Designing a minibinder against thymidine kinase

The binder covers a patch of thymidine kinase made of a long, exposed loop, the strands beside it and the face of a neighbouring helix. The patch offers nonpolar side chains, backbone groups open to hydrogen bonding, and positive charges at its edges. The binder has 63 residues and two helices. Every structure and binding effect described here is a computer prediction, not a measurement.

Target sequence: MASLYFTYSAMNAGKSTSLLQVAHNYEERQQHVLLMTPALDDRAGKGRIASRLGIGRDAVSFTHRTDLAAVVRARYMQQAIDCVLIDEAQFLSEEQVWQLSSLADTDNIPVMCYGIRTDAFGNAFPGSAVLLAIADKLVEMKTICHCGRKATMSLRVDEQGNAIRMGQQIAIGGNDRYVSCCRKHWKEAMGLR

Starting binder: GRRRDFRSLEEALEYYERYFDSYRGEFRRDYADILSPDTIEELFDSYKEDNLRAFRDFWRAFR

Co-folded model of the target and the binder:
């Protein structure tokens, strides 16, 4: 009946805009969606709920401590929810992915997770790893490298276009750019074999 | 696919446009079970536009 979906891409930019377009289109059809997105400041441990959409509907922030199923069920008691949209799903915990699966299985609420698979250093995110293993449907949003090959990696670059290879606390700011490339060119940019 | 060397940003963008235009059919099929056709087209157009913008911004990194 309802399913757990994981849509992923090599490109990080633009996924939030895509989610907002989907949510807006649901609302135009008098259907209700709940958009959930991670809180930017996880240090404080706050499960902050904020309206973040420029199209006039609510979004819910979550942290690694948030019981997502409980939040959705509480909101459902106030208004039926036709779909749950999860932004930046790579930041979900394993437990949270299973909580979302229970919304599909027990509550018959479709859940669409959007995110990326690996961080800028090629390490799999825990949330993405679990979603790749248990989601009912996996959808790859495809893009290509500058060389014309399929892009599978995310490369973080500074304002000058140089790869940020990490190891420091630099580049937390908003000046960094995020680009997609094939694994070969990602390795070359990172100085790897 | 073969590695491609582009002579200019314009040539690369033309290649990207063709790639995304050819991908649209697969994208429709991937979302057909869960989104309306109008939503799928709007989402694809937005995704394509974001990728083209990101590619233009990135072009300098591979000079």
């Amino acid at each position: 009946m309802a399913s757990l979906y994981f849509t992923y891409s090599a490109m990080n930019a633009g996924k939030s805009t895509s989610l907002l377009q989907v949510a807006h289109n649901y609302e135009e059809r008098q259907q209700h969606v709940l958009l959930m997105t991670p809180a930017l400041d996880d240090r404080a441990g706050k499960g902050r709920i904020a309206s973040r959409l420029g199209i006039g509907r609510d979004a819910v922030s979550f942290t690694h401590r948030t019981d997502l199923a409980a939040v959705v069920r509480a909101r459902y008691m106030q208004q039926a929810i036709d779909c749950v949209l999860i932004d930046e799903a790579q930041f979900l915990s394993e437990e949270q992915v299973w909580q979302l699966s229970s919304l599909a299985d027990t509550d018959n609420i479709p859940v669409m997770c959007y995110g990326i698979r690996t961080d800028a250093f090629g390490n799999a995110f825990p949330g993405s790893a679990v979603l790749l293993a248990i989601a009912d449907k996996l959808v790859e949003m495809k893009t290509i490298c500058h060389c014309g090959r399929k892009a599978t990696m995310s490369l973080r670059v500074d304002e000058q276009g140089n790869a940020i290879r990490m190891g420091q606390q630099i580049a937390i700011g908003g000046n960094d750019r995020y680009v997609s490339c094939c694994r070969k060119h990602w390795k070359e940019a990172m100085g790897l074999r | 696919g073969r590695r491609r060397d582009f002579r200019s940003l314009e040539e690369a963008l033309e290649y990207y446009e063709r790639y995304f235009d050819s991908y649209r059919g697969e994208f429709r099929r991937d979302y057909a079970d869960i989104l309306s056709p109008d939503t799928i087209e709007e989402l694809f157009d937005s995704y394509k536009e974001d990728n083209l913008r990101a590619f233009r911004d990135f072009w300098r990194a591979f000079r």

Each step makes one or more substitutions in the binder and is compared with the current lead, which at first is the starting design.

What does Y23N do in the first helix? It is predicted to be tolerated, and the lead stays. The binder's Tyr23 hydrogen-bonds to the backbone of target Glu140 and Lys142. The shorter asparagine loses those bonds but still rests against Lys142, so they appear dispensable here.

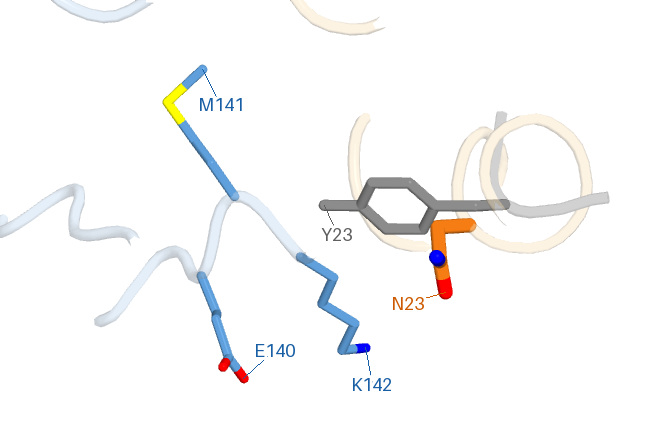
Y23N beside target Glu140, Met141 and Lys142, with the old side chain gray, the new one orange and target residues blue. In every panel, a dashed line is a polar contact in that particular model; the discussion ignores those that don't recur across predictions.

How does Y47D fare in the second helix? It ranks far worse and is dropped. The binder's Tyr47 lies against target Met141 and Lys142 and hydrogen-bonds to their backbone. With aspartate, no reliable pose emerges; a short, charged group probably cannot replace the ring in this sheltered spot.

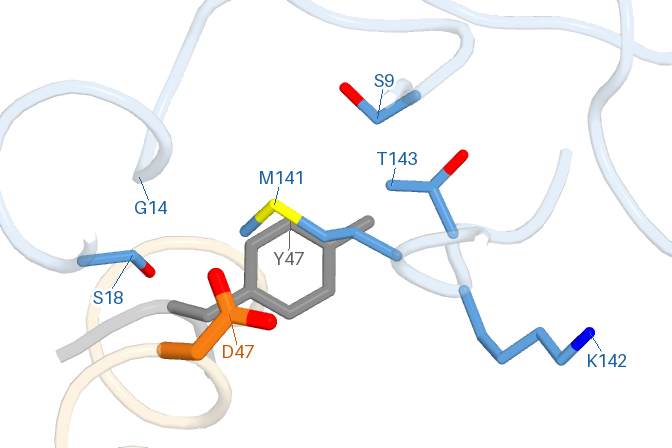
Y47D with target Ser9, Met141, Lys142 and Thr143.

Does R4M+R29Q matter? The prediction hardly moves, so neither is kept. The binder's Arg4 has a backbone hydrogen bond with target Cys147, whereas methionine only grazes His146. Binder position 29 goes from no steady contact to brushing target Lys137.

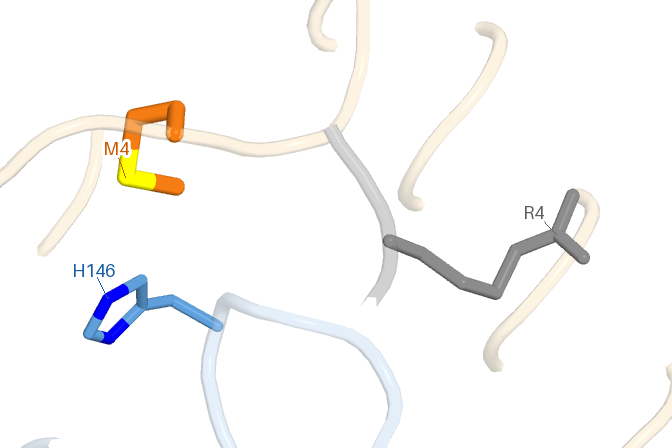
R4M near target His146, with the old binder laid onto the new pose.

What comes of L35F+F58Y? The pair ranks level with the current lead and is set aside. The binder's Phe35 keeps leucine's contact with target Val22 and adds Met112. Its Tyr58 stays against target Val157 and Val179, trading Leu155 for Arg177.

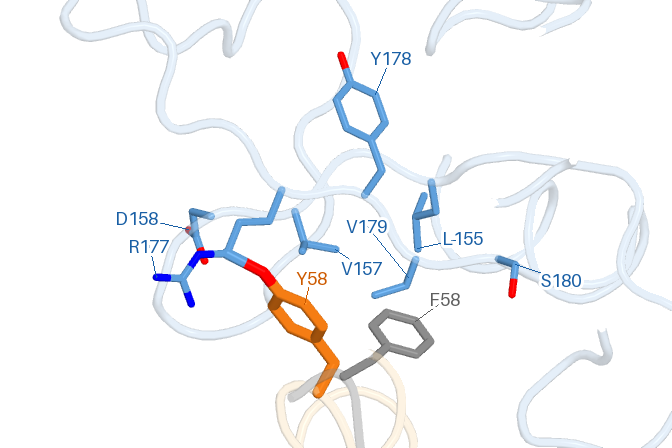
F58Y among target Leu155, Val157, Arg177 and Val179.

And Y47K? This variant is predicted to bind more weakly and is discarded. The tyrosine's hold on target Met141 and Lys142 again gives way to an uncertain pose. Since both charges do poorly, the site likely prefers a neutral ring.

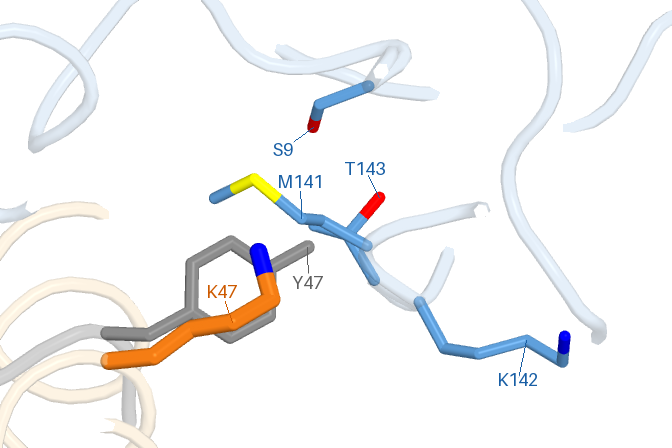
Y47K with target Ser9, Met141, Lys142 and Thr143.

What happens with A12L? It comes out ahead in the prediction and becomes the current lead. Neither residue makes steady contact with the target, so the cause is unclear. Elsewhere, the binder's Tyr47 gains a hydrogen bond to target Ser9; leucine may act indirectly by steadying the binder's fold.

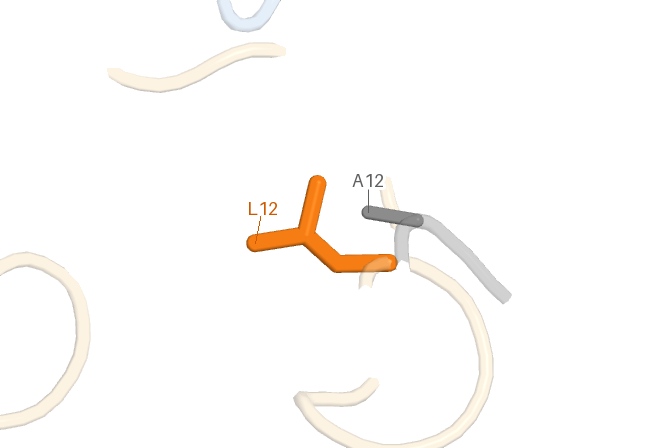
A12L, with no target residue close enough to be drawn.

How about Y19W+A61L? The pair is predicted to bind more tightly, and both are carried forward. The binder's Trp19 keeps tyrosine's contacts with target Thr143 and Ile144 and extends to Lys142. Its Leu61 settles against target Gly161, where alanine only skimmed Glu159 and Gln160. The added nonpolar surface at either position could be responsible.

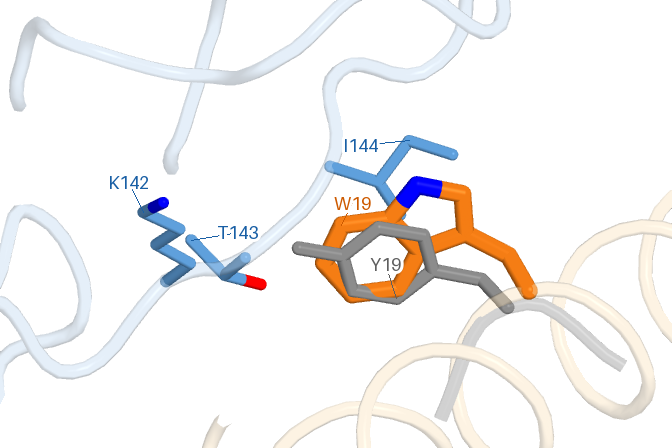
Y19W against target Lys142, Thr143 and Ile144.

What follows from Y15F+Y31F, which removes two hydroxyls? The result is superior by the score and takes the lead. The binder's Phe15 loses a hydrogen bond to the backbone of target Gly148 but stays against it and Ile144. Its Phe31 gives up a bond to target Ser18, keeps Val139, and adds Thr7 and Met141. Nonpolar contact may matter more here than those bonds, though the substitutions are not tested apart.

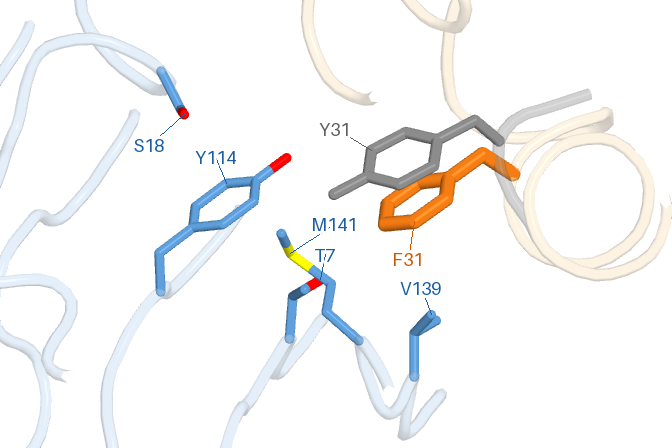
Y31F among target Thr7, Ser18, Val139 and Met141.

Where does Y47H land? It is predicted to be tolerated, without displacing the current lead. Histidine keeps the contact with target Met141 and the hydrogen bond to the Lys142 backbone, while losing tyrosine's other contacts, including Ser9. A smaller polar ring seems able to do the essential work.

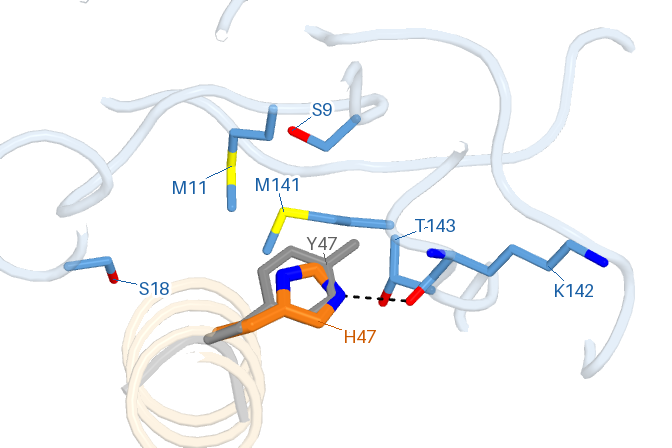
Y47H with target Ser9, Met141 and Lys142.

What is the effect of W19E+F62Y? It is predicted to be severely damaging and is rejected. The binder's Glu19 only brushes target Ile144 and Gly148, in place of tryptophan's broad cover of Lys142 to Ile144. Its Tyr62 loses phenylalanine's contacts with target His146 and Val179, and the pose shifts. Putting a charge over nonpolar surface is a plausible cause, but either substitution may contribute.

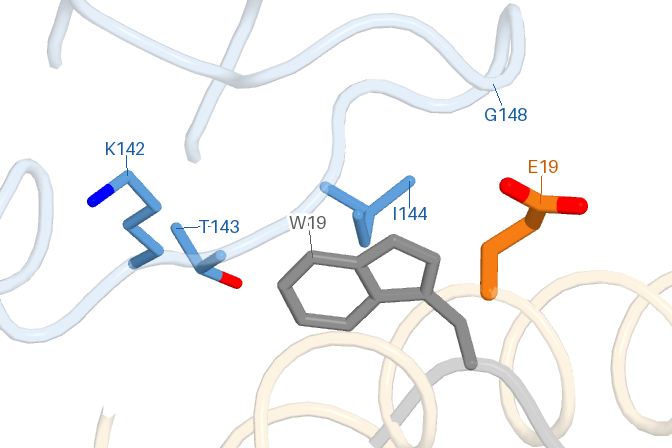
W19E near target Lys142, Thr143, Ile144 and Gly148.

How does Y16A+S46E+F55L compare? It ranks better and becomes the current lead. The binder's Ala16 gives up tyrosine's contacts along target Ile144 to His146, including a backbone hydrogen bond, and now just grazes Ile144. Its Glu46 loses serine's bond to target Ser18 and only nears Thr17. Binder position 55 moves from target Val179 to Ile144 and His146 as the pose shifts. Leucine may be using room left by the tyrosine, but no substitution can be credited alone.

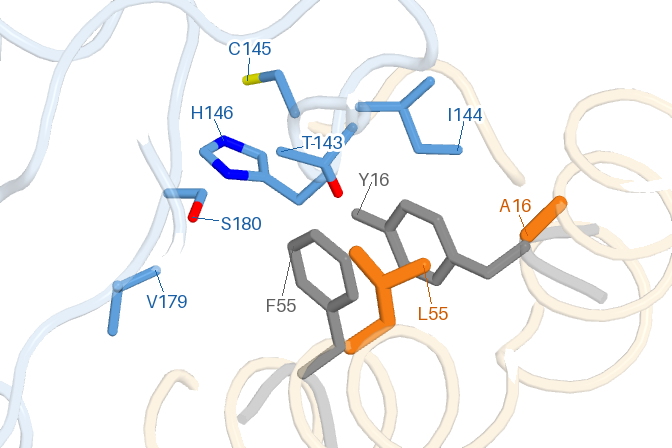
F55L and Y16A around target Ile144, Cys145, His146 and Val179.

Does D5E+L43F change anything? The ranking is essentially unchanged, and the lead stands. Binder position 5 loses a faint touch on target Cys147. The binder's Phe43 reaches target Thr17, Gln21 and Met141 in addition to leucine's Ser18, so more contact need not bring a predicted gain.

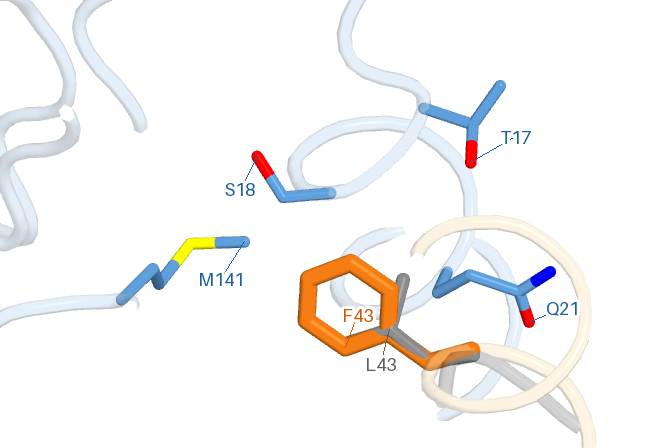
L43F against target Thr17, Ser18, Gln21 and Met141.

What about L43N+N51W+F62T? The trio is inferior by the score and is dropped. The binder's Asn43 hydrogen-bonds to target Ser18 and Gln21. Its Trp51 keeps asparagine's links to target Met11 and Thr143 and adds Ile144 and Ser180, while Thr62 loses phenylalanine's contact with target Gly161. Binder Phe20 and Leu55 also lose their contacts with target Thr143 and Ile144, respectively, perhaps crowded out by the tryptophan.

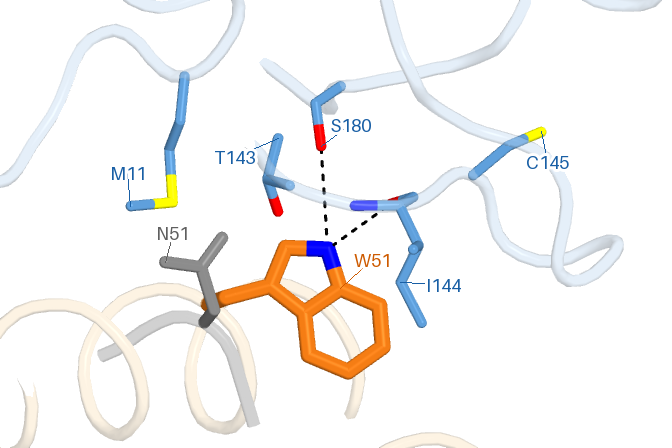
N51W among target Met11, Thr143, Ile144 and Ser180.

How does E46D+F58Y turn out? It ties with the current lead in the prediction and is not adopted. Binder position 46 stays at the fringe, now near target Gln21. The binder's Tyr58 retains the ring's contacts with target His146 and Val179 and adds a hydrogen bond to His146, with no evident net benefit.

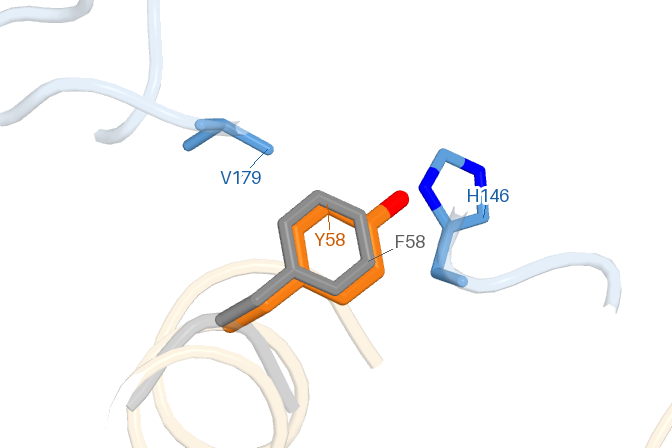
F58Y beside target His146 and Val179.

What does I34M+Y47H+D57R bring? It ranks about the same, so the lead holds. The binder's Met34 keeps target Tyr5 and Met112 but loses Val22. Its His47 again touches target Met141 and bonds to the Lys142 backbone. Binder Arg57 forms a salt bridge with target Asp176, where aspartate had no steady partner.

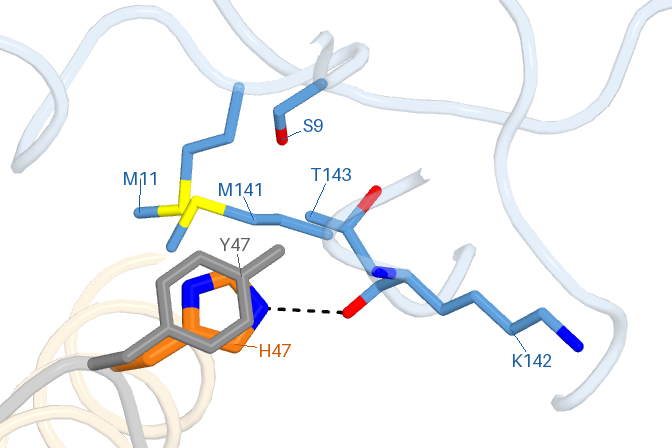
Y47H with target Ser9, Met141, Lys142 and Thr143.

And R4L+D57R? The pair is predicted to be tolerated but is not kept. Neither old residue has a steady contact. The binder's Leu4 skims target Cys147 to Arg149, and Arg57 now sits near the like charge of target Arg177. With similar outcomes beside either charge, position 57 seems to matter little.

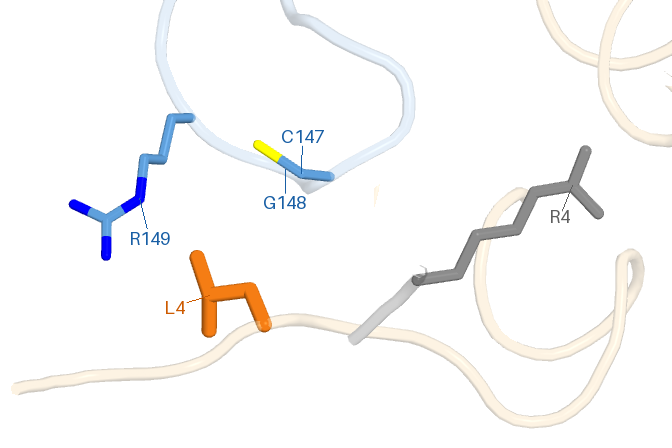
R4L near target Cys147, Gly148 and Arg149, with the old binder laid onto the new pose.

What results from Y47N+L55I? It falls far behind in the prediction and is discarded. The binder's Asn47 keeps target Met141 and the Lys142 backbone bond, just as histidine did, so those contacts do not explain the drop. Its Ile55 loses leucine's contact with target His146 and only grazes Ile144. The missing ring, isoleucine's branching close to the backbone, or both may be responsible.

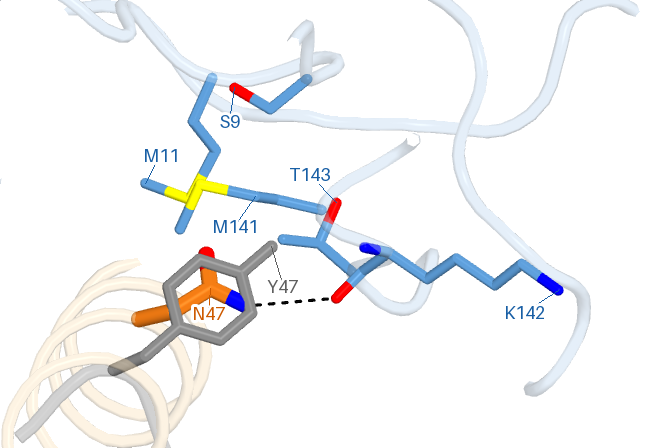
Y47N with target Ser9, Met141, Lys142 and Thr143.

How does E42R+Y47N+N51F fare? It is predicted to bind much more weakly, and the lead is unchanged. Binder position 42 stays at the edge, near target Gln21. The binder's Asn47 loses all of tyrosine's hydrogen bonds and only brushes target Met141, Gly14 and Thr17. Its Phe51 lies against target Thr143 and Ile144 but gives up the Thr143 hydrogen bond and the Met11 contact. These neighbouring losses probably add up.

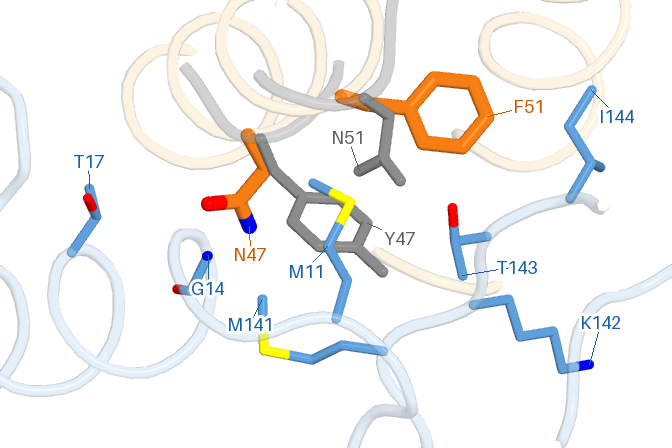
Y47N and N51F near target Met11, Met141, Thr143 and Ile144.

The best design carries A12L+Y15F+Y16A+Y19W+Y31F+S46E+F55L+A61L. It ranks far better than the start, and its interface is modelled with confidence.

Final binder: GRRRDFRSLEELLEFAERWFDSYRGEFRRDFADILSPDTIEELFDEYKEDNLRALRDFWRLFR

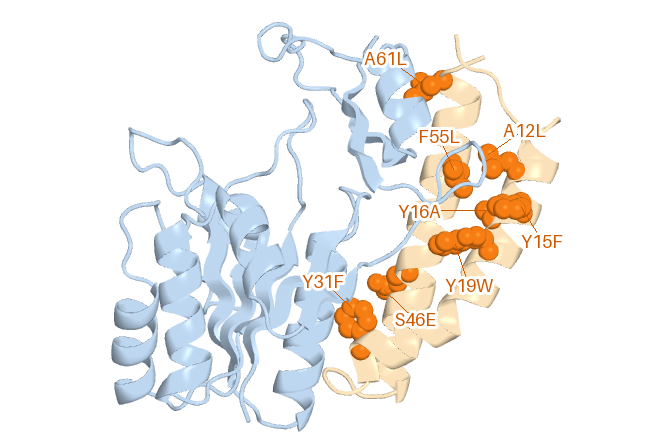
The final complex, with the target pale blue, the binder pale orange and the side chains that differ from the start as orange spheres.

What does this target want from a binder? The predictions favor nonpolar cover along the target loop from Met141 to Gly148, supplied by the binder's Phe15, Trp19, Phe20, Phe31 and Leu55, although the substitutions among these were only tested in groups. At binder position 47 they favor a ring that can hydrogen-bond to the target's Lys142 backbone: tyrosine, with histidine tolerated. Beside it, the small, polar Asn51 bonds to target Thr143. Leucine is favored at binder position 12, away from the interface.

Around this core, binder Ile34 and Leu35 cover target Val22, and phenylalanine or tyrosine at 58 covers target Val179. Binder Glu26 and Asp33 pair with target Lys142 and Lys137, but neither was varied.

The predictions argue most directly against aspartate or lysine at binder position 47. Asparagine there, glutamate at 19, large rings at 51, isoleucine at 55 and replacements for Phe62 appear only in combinations that rank worse, so they call for caution. Changes at the fringe, such as binder positions 4, 5, 29 and 57, bring no predicted gain.